The target is an antibiotic biosynthesis monooxygenase from Bordetella genomosp. 1.

Target sequence: MTSSLVSKIAVLKARPGQGEALKQALLPLVRDTRAEPGNLEYVLLRDTVNTDDFYVREVFQDDAAFAAHGNAAHFQRFLALSGPLMQGPITLIDVAVIA

Starting minibinder, 79 residues: GMSEAEEILEFFRRQRSQYEVQLVMYEFFFKFALERAEESGSPKDIAEFERAENEFYFWNYMVDLIEKMEKKFKEYLSQ

Folding the sequences together gives this model.
């Protein structure tokens, strides 16, 4: 198979003091994203110093899977719920496994 | 291997999927940034709204552009 994985780190920055609320919004997103047929990895991480900040290591099997994730009701519900909680939009960083 | 045309079409599909996700994220954030700026009126919130508006506009344009380029390339291949 020669299709390219979609491999990213997402950065989510809650407004000051909104980290717990953002975490609660993220937990159903993680559960539902992991249930997507094309999701290969979805790991939620919390910054240990700036505890209002979160990261998601995410991998999708191909571009169609990533598009399906973007169109998923659970993803768009998360965007609607988290908007008031976040300092800005999610930042997506393209990454590759090198070791 | 994959033909040159197939490689170019795969590139268009990859870019479109990326741009479409950016667009949906800014579509939601733009609306919240607007509400925040209207409620506070602060220079910081207004600047954030203007930036979010520019990003939403940009990603809308990029999705439209990549779709048009893919269509034009497919038409070229069919000649």
């Amino acid at each position: 198979m020669t299709s390219s994985l979609v491999s990213k780190i997402a950065v989510l920055k809650a407004r000051p003091g909104q980290g717990e609320a953002l975490k609660q919004a993220l937990l159903p997103l993680v559960r539902d994203t992991r249930a997507e047929p094309g999701n290969l990895e979805y790991v939620l991480l919390r910054d240990t110093v700036n505890t209002d900040d979160f990261y998601v290591r995410e991998v999708f099997q191909d571009d169609a899977a990533f598009a399906a994730h973007g169109n998923a009701a659970h993803f768009q519900r998360f965007l609607a719920l988290s908007g008031p909680l976040m300092q800005g939009p999610i930042t997506l960083i393209d990454v590759a496994v090198i070791a | 291997g994959m033909s040159e045309a197939e490689e170019i079409l795969e590139f268009f599909r990859r870019q479109r999927s990326q741009y479409e996700v950016q667009l949906v994220m800014y579509e939601f954030f733009f609306k919240f940034a607007l509400e925040r700026a209207e409620e506070s009126g602060s220079p910081k919130d207004i600047a954030e709204f203007e930036r979010a508006e520019n990003e939403f506009y940009f990603w809308n344009y990029m999705v439209d552009l990549i779709e048009k380029m893919e269509k034009k390339f497919k038409e070229y291949l069919s000649q």

The site runs from a polar patch (target K8, D63, D94) across a hydrophobic stretch (F66, F75, L79, I90, L92) to loops carrying R15 and P89. The binder lays its first helix along it, and mutations fall in that helix unless noted. Each design mutates the best binder so far, the incumbent. All structures and outcomes here are computer predictions, and none has been measured.

Problem: What follows from Q to N at position 18 with F to L at position 28?

Solution: Predicted affinity falls. Binder N18 trades contact with target F66 for a hydrogen bond to K8, while the smaller L28 keeps target L79 and A80 but loses Q76. This design alone cannot separate the two effects.

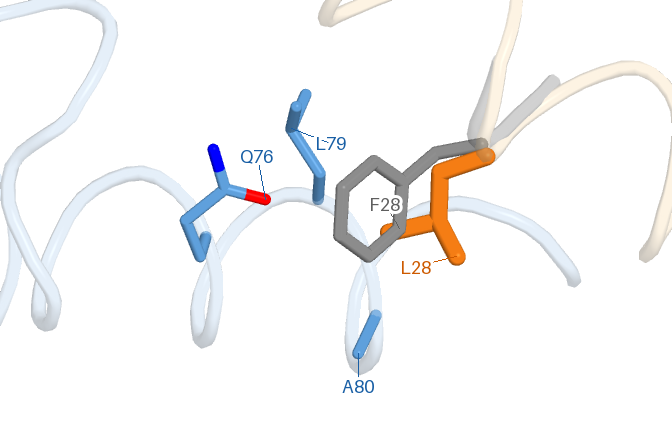
F to L at position 28 beside target Q76, L79 and A80, with the old side chain gray, the new one orange and target residues blue. These views use one predicted model apiece and draw its polar contacts as dashes; the discussion ignores those that don't recur across predictions.

Problem: How do Q to M at position 22, Y to M at 26, and F to L at both 28 and 29 fare?

Solution: They are predicted to be very damaging, and the model cannot place the binder reliably. Removing the rings that met target L79, P89 and their neighbors may cost too much hydrophobic contact.

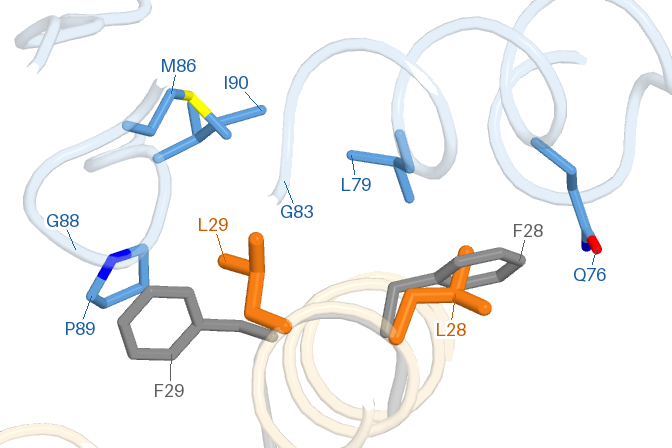
F to L at positions 28 and 29, with target L79, G88 and P89.

Problem: What about Q to Y at position 18 with E to P at 48, in the second helix?

Solution: Predicted affinity falls sharply. Binder Y18 rests against target L92 instead of F66, and P48 makes no lasting contact. Proline may disrupt its helix, though tyrosine could also be responsible.

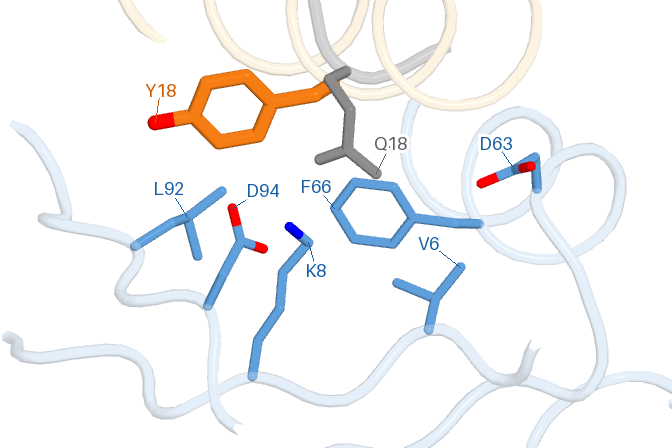
Q to Y at position 18, with target K8, F66 and L92.

Problem: What does V to L at position 21 do?

Solution: It is predicted to impair binding. Leucine keeps target F66 and adds F75 and L92, but binder S17 and V24 lose target D63 and Q76, respectively. The extra bulk may shift the helix.

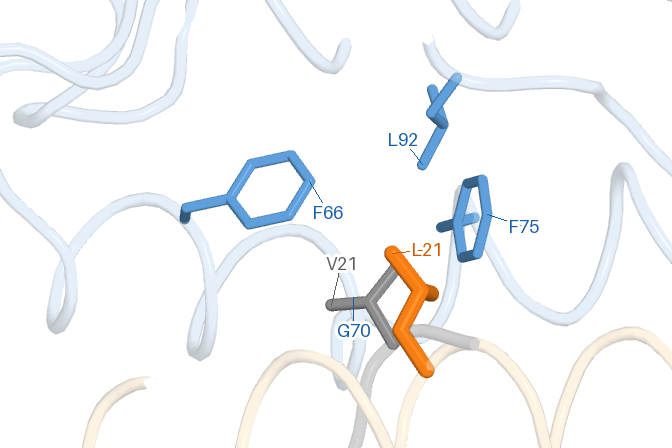
V to L at position 21, with target F66, F75 and L92.

Problem: What comes of R to M at position 14, Q to F at 22, Y to H at 26 and F to L at 32?

Solution: The set is predicted to be very harmful, and no dependable complex emerges. Methionine cannot reproduce binder R14's salt bridge to target D63 or its hydrogen bond to the S4 backbone, one plausible cause among several.

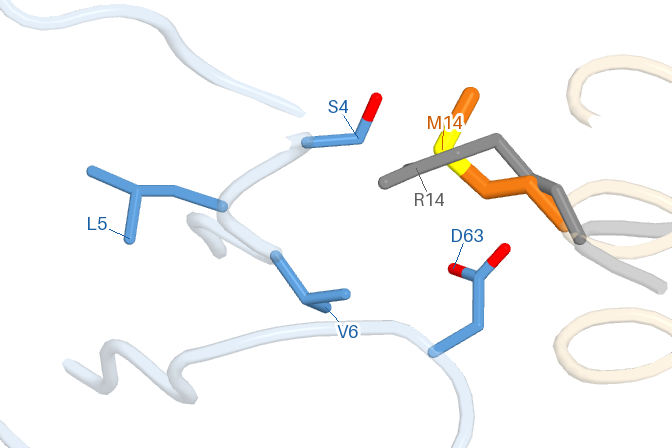
R to M at position 14, with target S4 and D63.

Problem: How does the binder respond to F to G at position 32 with R to K at 36?

Solution: Predicted affinity drops. Glycine gives up target G83 and P84 and may loosen the helix. Lysine stays near target R15, a like charge, without arginine's hydrogen bonds to the G83 and M86 backbone.

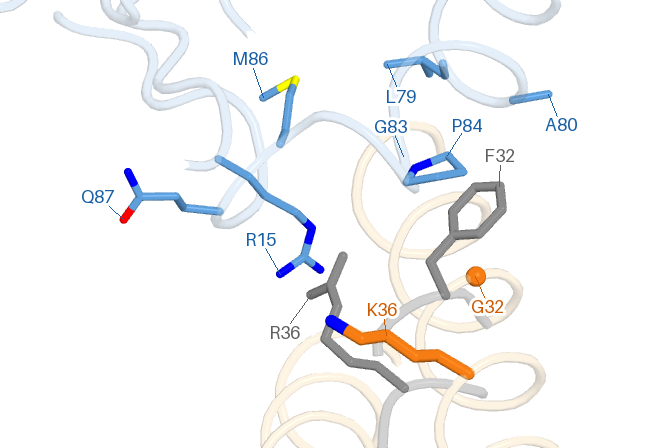
F to G at position 32 and R to K at 36, with target R15, G83, P84 and M86.

Problem: What about Y to W at position 26 with F to S at 28?

Solution: The pair is predicted to be tolerated, and the starting design remains the incumbent. Tryptophan keeps target P89, while serine retains only L79. A gain at one position might offset a loss at the other.

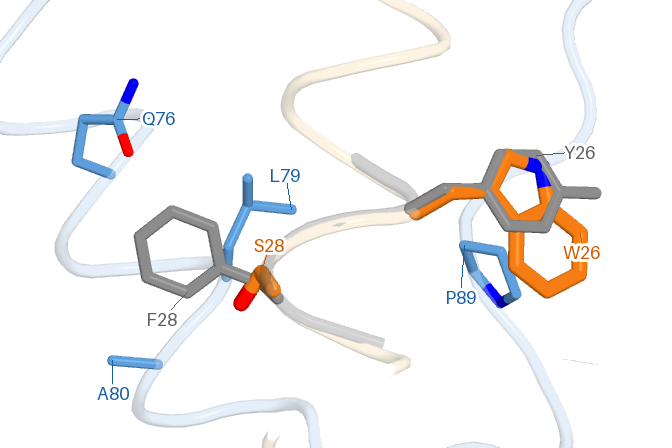
Y to W at position 26 and F to S at 28, with target L79 and P89.

Problem: What does Q to N at position 18 do alone?

Solution: Predicted affinity rises, making this the incumbent. The shorter amide again leaves target F66 to hydrogen-bond with K8, and binder R13 and S17 gain contacts with target D63. By comparison, leucine at 28 appears to have been the first design's liability.

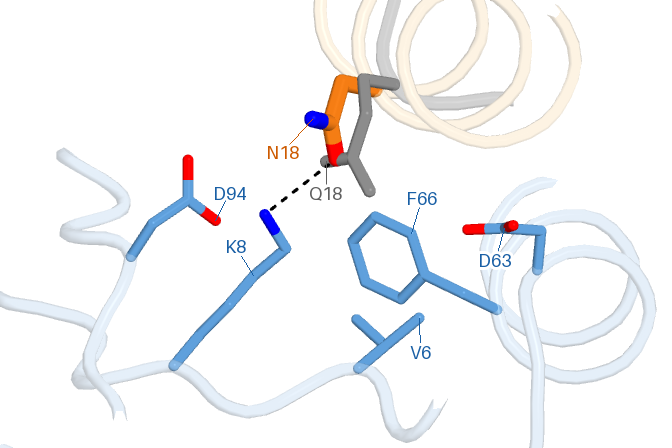
Q to N at position 18, with target K8, D63 and F66.

Problem: How do E to D at position 10, F to V at 28, F to M at 32 and R to S at 36 fare?

Solution: They are predicted to impair binding severely. Binder V28 loses target Q76 and A80, whereas M32 keeps G83 and P84. Binder D10 and S36 hardly engage. Reduced packing at 28 may contribute.

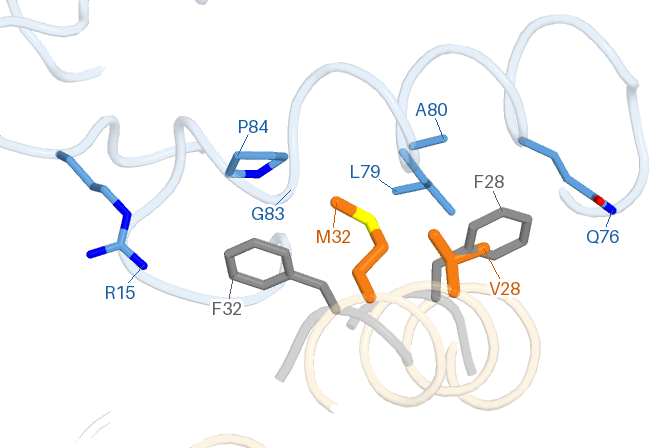
F to V at position 28 and F to M at 32, with target L79, G83 and P84.

Problem: What follows from V to I at position 24 with Y to W at 26?

Solution: The pair is predicted to be advantageous and is carried forward. Isoleucine's extra carbon reaches target G70 while keeping Q76, and tryptophan offers target P89 a broader ring. Binder E48 also gains a salt bridge to target R15. Neither mutation can take sole credit.

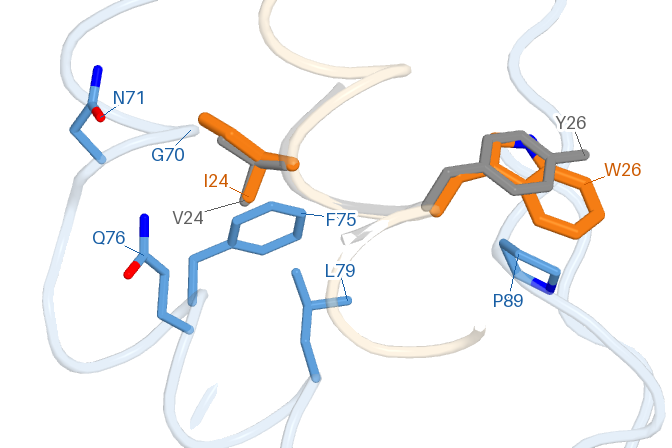
V to I at position 24 and Y to W at 26, with target G70, Q76 and P89.

Problem: What comes of R to E at position 13 with I to F at 24?

Solution: Predicted affinity falls steeply. Binder positions 13, 14 and 17 stop packing against target D63, perhaps because glutamate repels it. The bulky F24 also leaves target G70 and Q76 for L79.

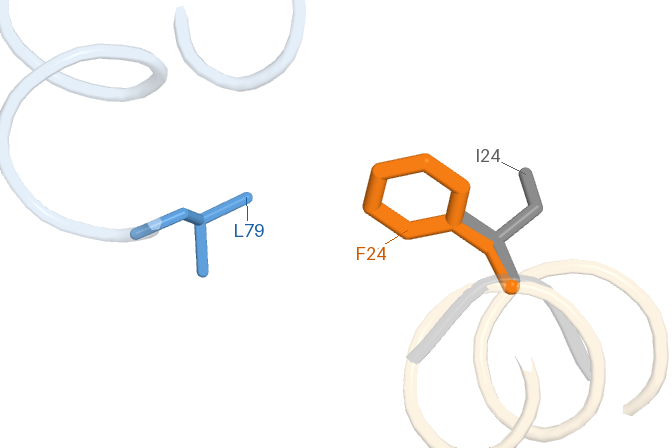
I to F at position 24 near target L79, with the old binder laid onto the new pose.

Problem: What does N to A at position 18 do?

Solution: It is predicted to be highly damaging, leaving the binder's placement uncertain. Alanine's side chain cannot hydrogen-bond to target K8, which suggests that this polar contact helps anchor the incumbent.

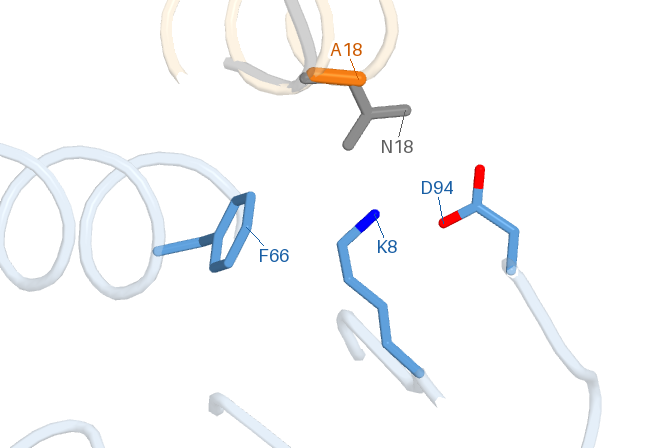
N to A at position 18, laid onto the earlier pose, with target K8, F66 and D94.

Problem: What about E to R at position 10 with N to D at 18?

Solution: These are predicted to be harmless, but are not kept. Previously marginal, position 10 now touches target S4 and hydrogen-bonds to the S3 backbone. Binder D18 forms a salt bridge with target K8, a benefit that repulsion from nearby target D94 may cancel.

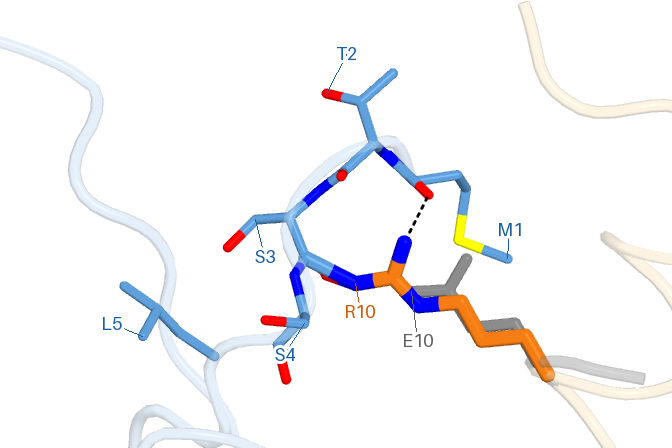
E to R at position 10, with target S3 and S4.

Problem: How do E to D at position 20, I to T at 24, F to I at 28 and, in the second helix, E to Y at 48 fare?

Solution: Predicted affinity falls a long way. Binder T24 only grazes target G70 and Q76, I28 retains just L79, and Y48 swaps the salt bridge with target R15 for contact with G88. Position 20 was already peripheral, so the other losses seem likelier causes.

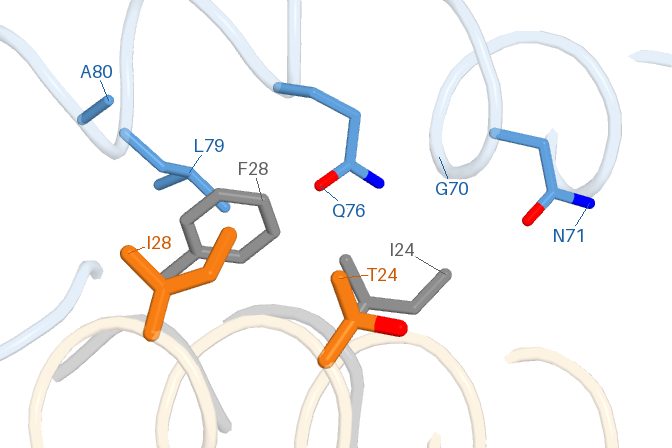
I to T at position 24 and F to I at 28, with target G70, Q76 and L79.

Problem: What does M to A at position 2, in the N-terminal loop, do?

Solution: Predicted affinity holds about level, and the incumbent stays. Methionine only brushed target S3, so there was probably little to lose.

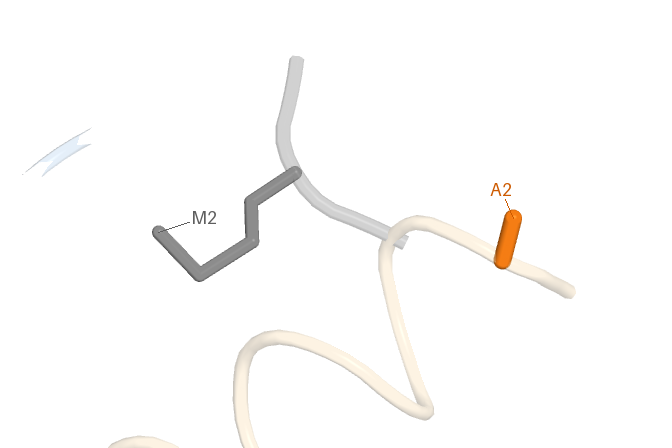
M to A at position 2, with the old binder laid onto the new pose and no target residue close enough to draw.

Problem: What comes of S to A at position 17, M to I at 25, F to W at 29 and F to Y at 32?

Solution: Together they are predicted to improve binding, and all join the incumbent. The larger W29 adds target G83 to Q87, G88 and P89. Binder Y32 keeps its packing and hydrogen-bonds to target R15, which parts from binder R36 and E48. These gains may outweigh A17's lost hydrogen bond to target D63 and I25's lost contact with target L79, though no mutation is isolated.

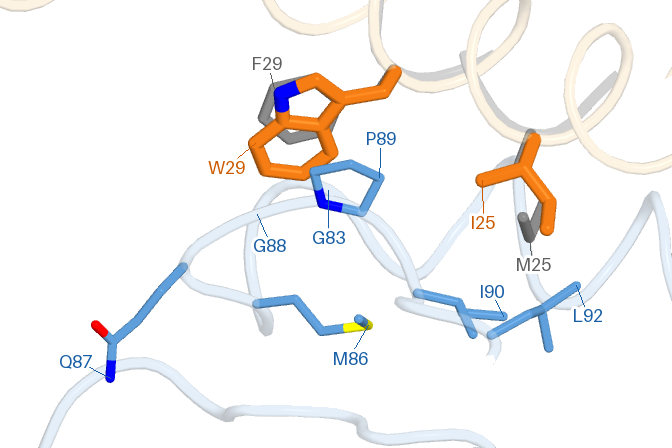
M to I at position 25 and F to W at 29, with target G83, P89, I90 and L92.

Problem: What follows from E to Q at position 10, R to Y at 13, N to S at 18 and F to I at 28?

Solution: The combination is predicted to be harmful. Binder positions 10 and 13 stay marginal and I28 keeps phenylalanine's partners, but S18 loses the hydrogen bond to target K8, a likely contributor.

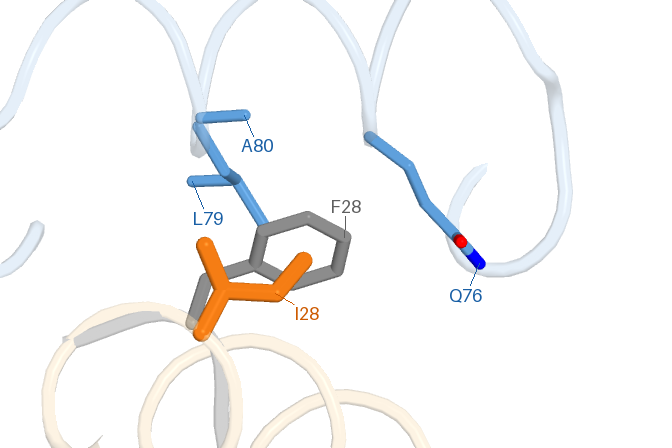
F to I at position 28, with target Q76, L79 and A80.

The best design overall carries A17, N18, I24, I25, W26, W29 and Y32, and its predicted affinity is far above that of the start.

Final sequence: GMSEAEEILEFFRRQRANYEVQLIIWEFWFKYALERAEESGSPKDIAEFERAENEFYFWNYMVDLIEKMEKKFKEYLSQ

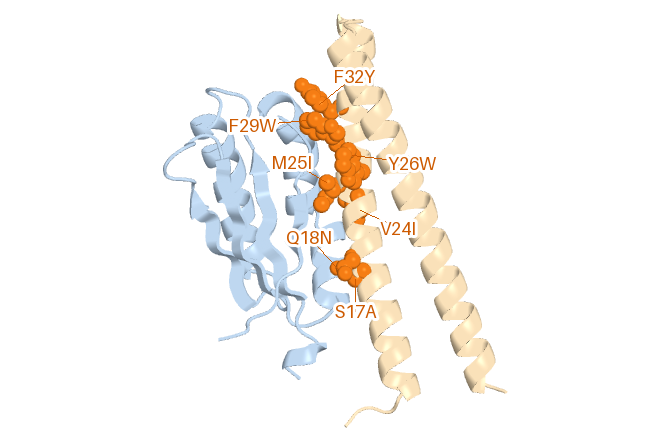
The final complex, with the target pale blue, the binder pale orange and side chains that differ from the start as orange spheres.

The predictions favor a helix with polar anchors flanking a hydrophobic middle. At one end, binder R14 pairs with target D63, and a short hydrogen-bond acceptor at 18 meets target K8. In the middle, they favor compact branched side chains: valine at 21 on target F66, isoleucine at 24 on G70 and Q76, and isoleucine at 25 on F75, I90 and L92. Aromatics at 26, 28, 29 and 32 cover the target from Q76 to P89, with tyrosine at 32 reaching target R15. The predictions disfavor alanine at 18, leucine at 21 or 28 and, less certainly because the mutations came in groups, losing binder R14, placing an acid at 13, stripping several rings at once or putting proline in a helix.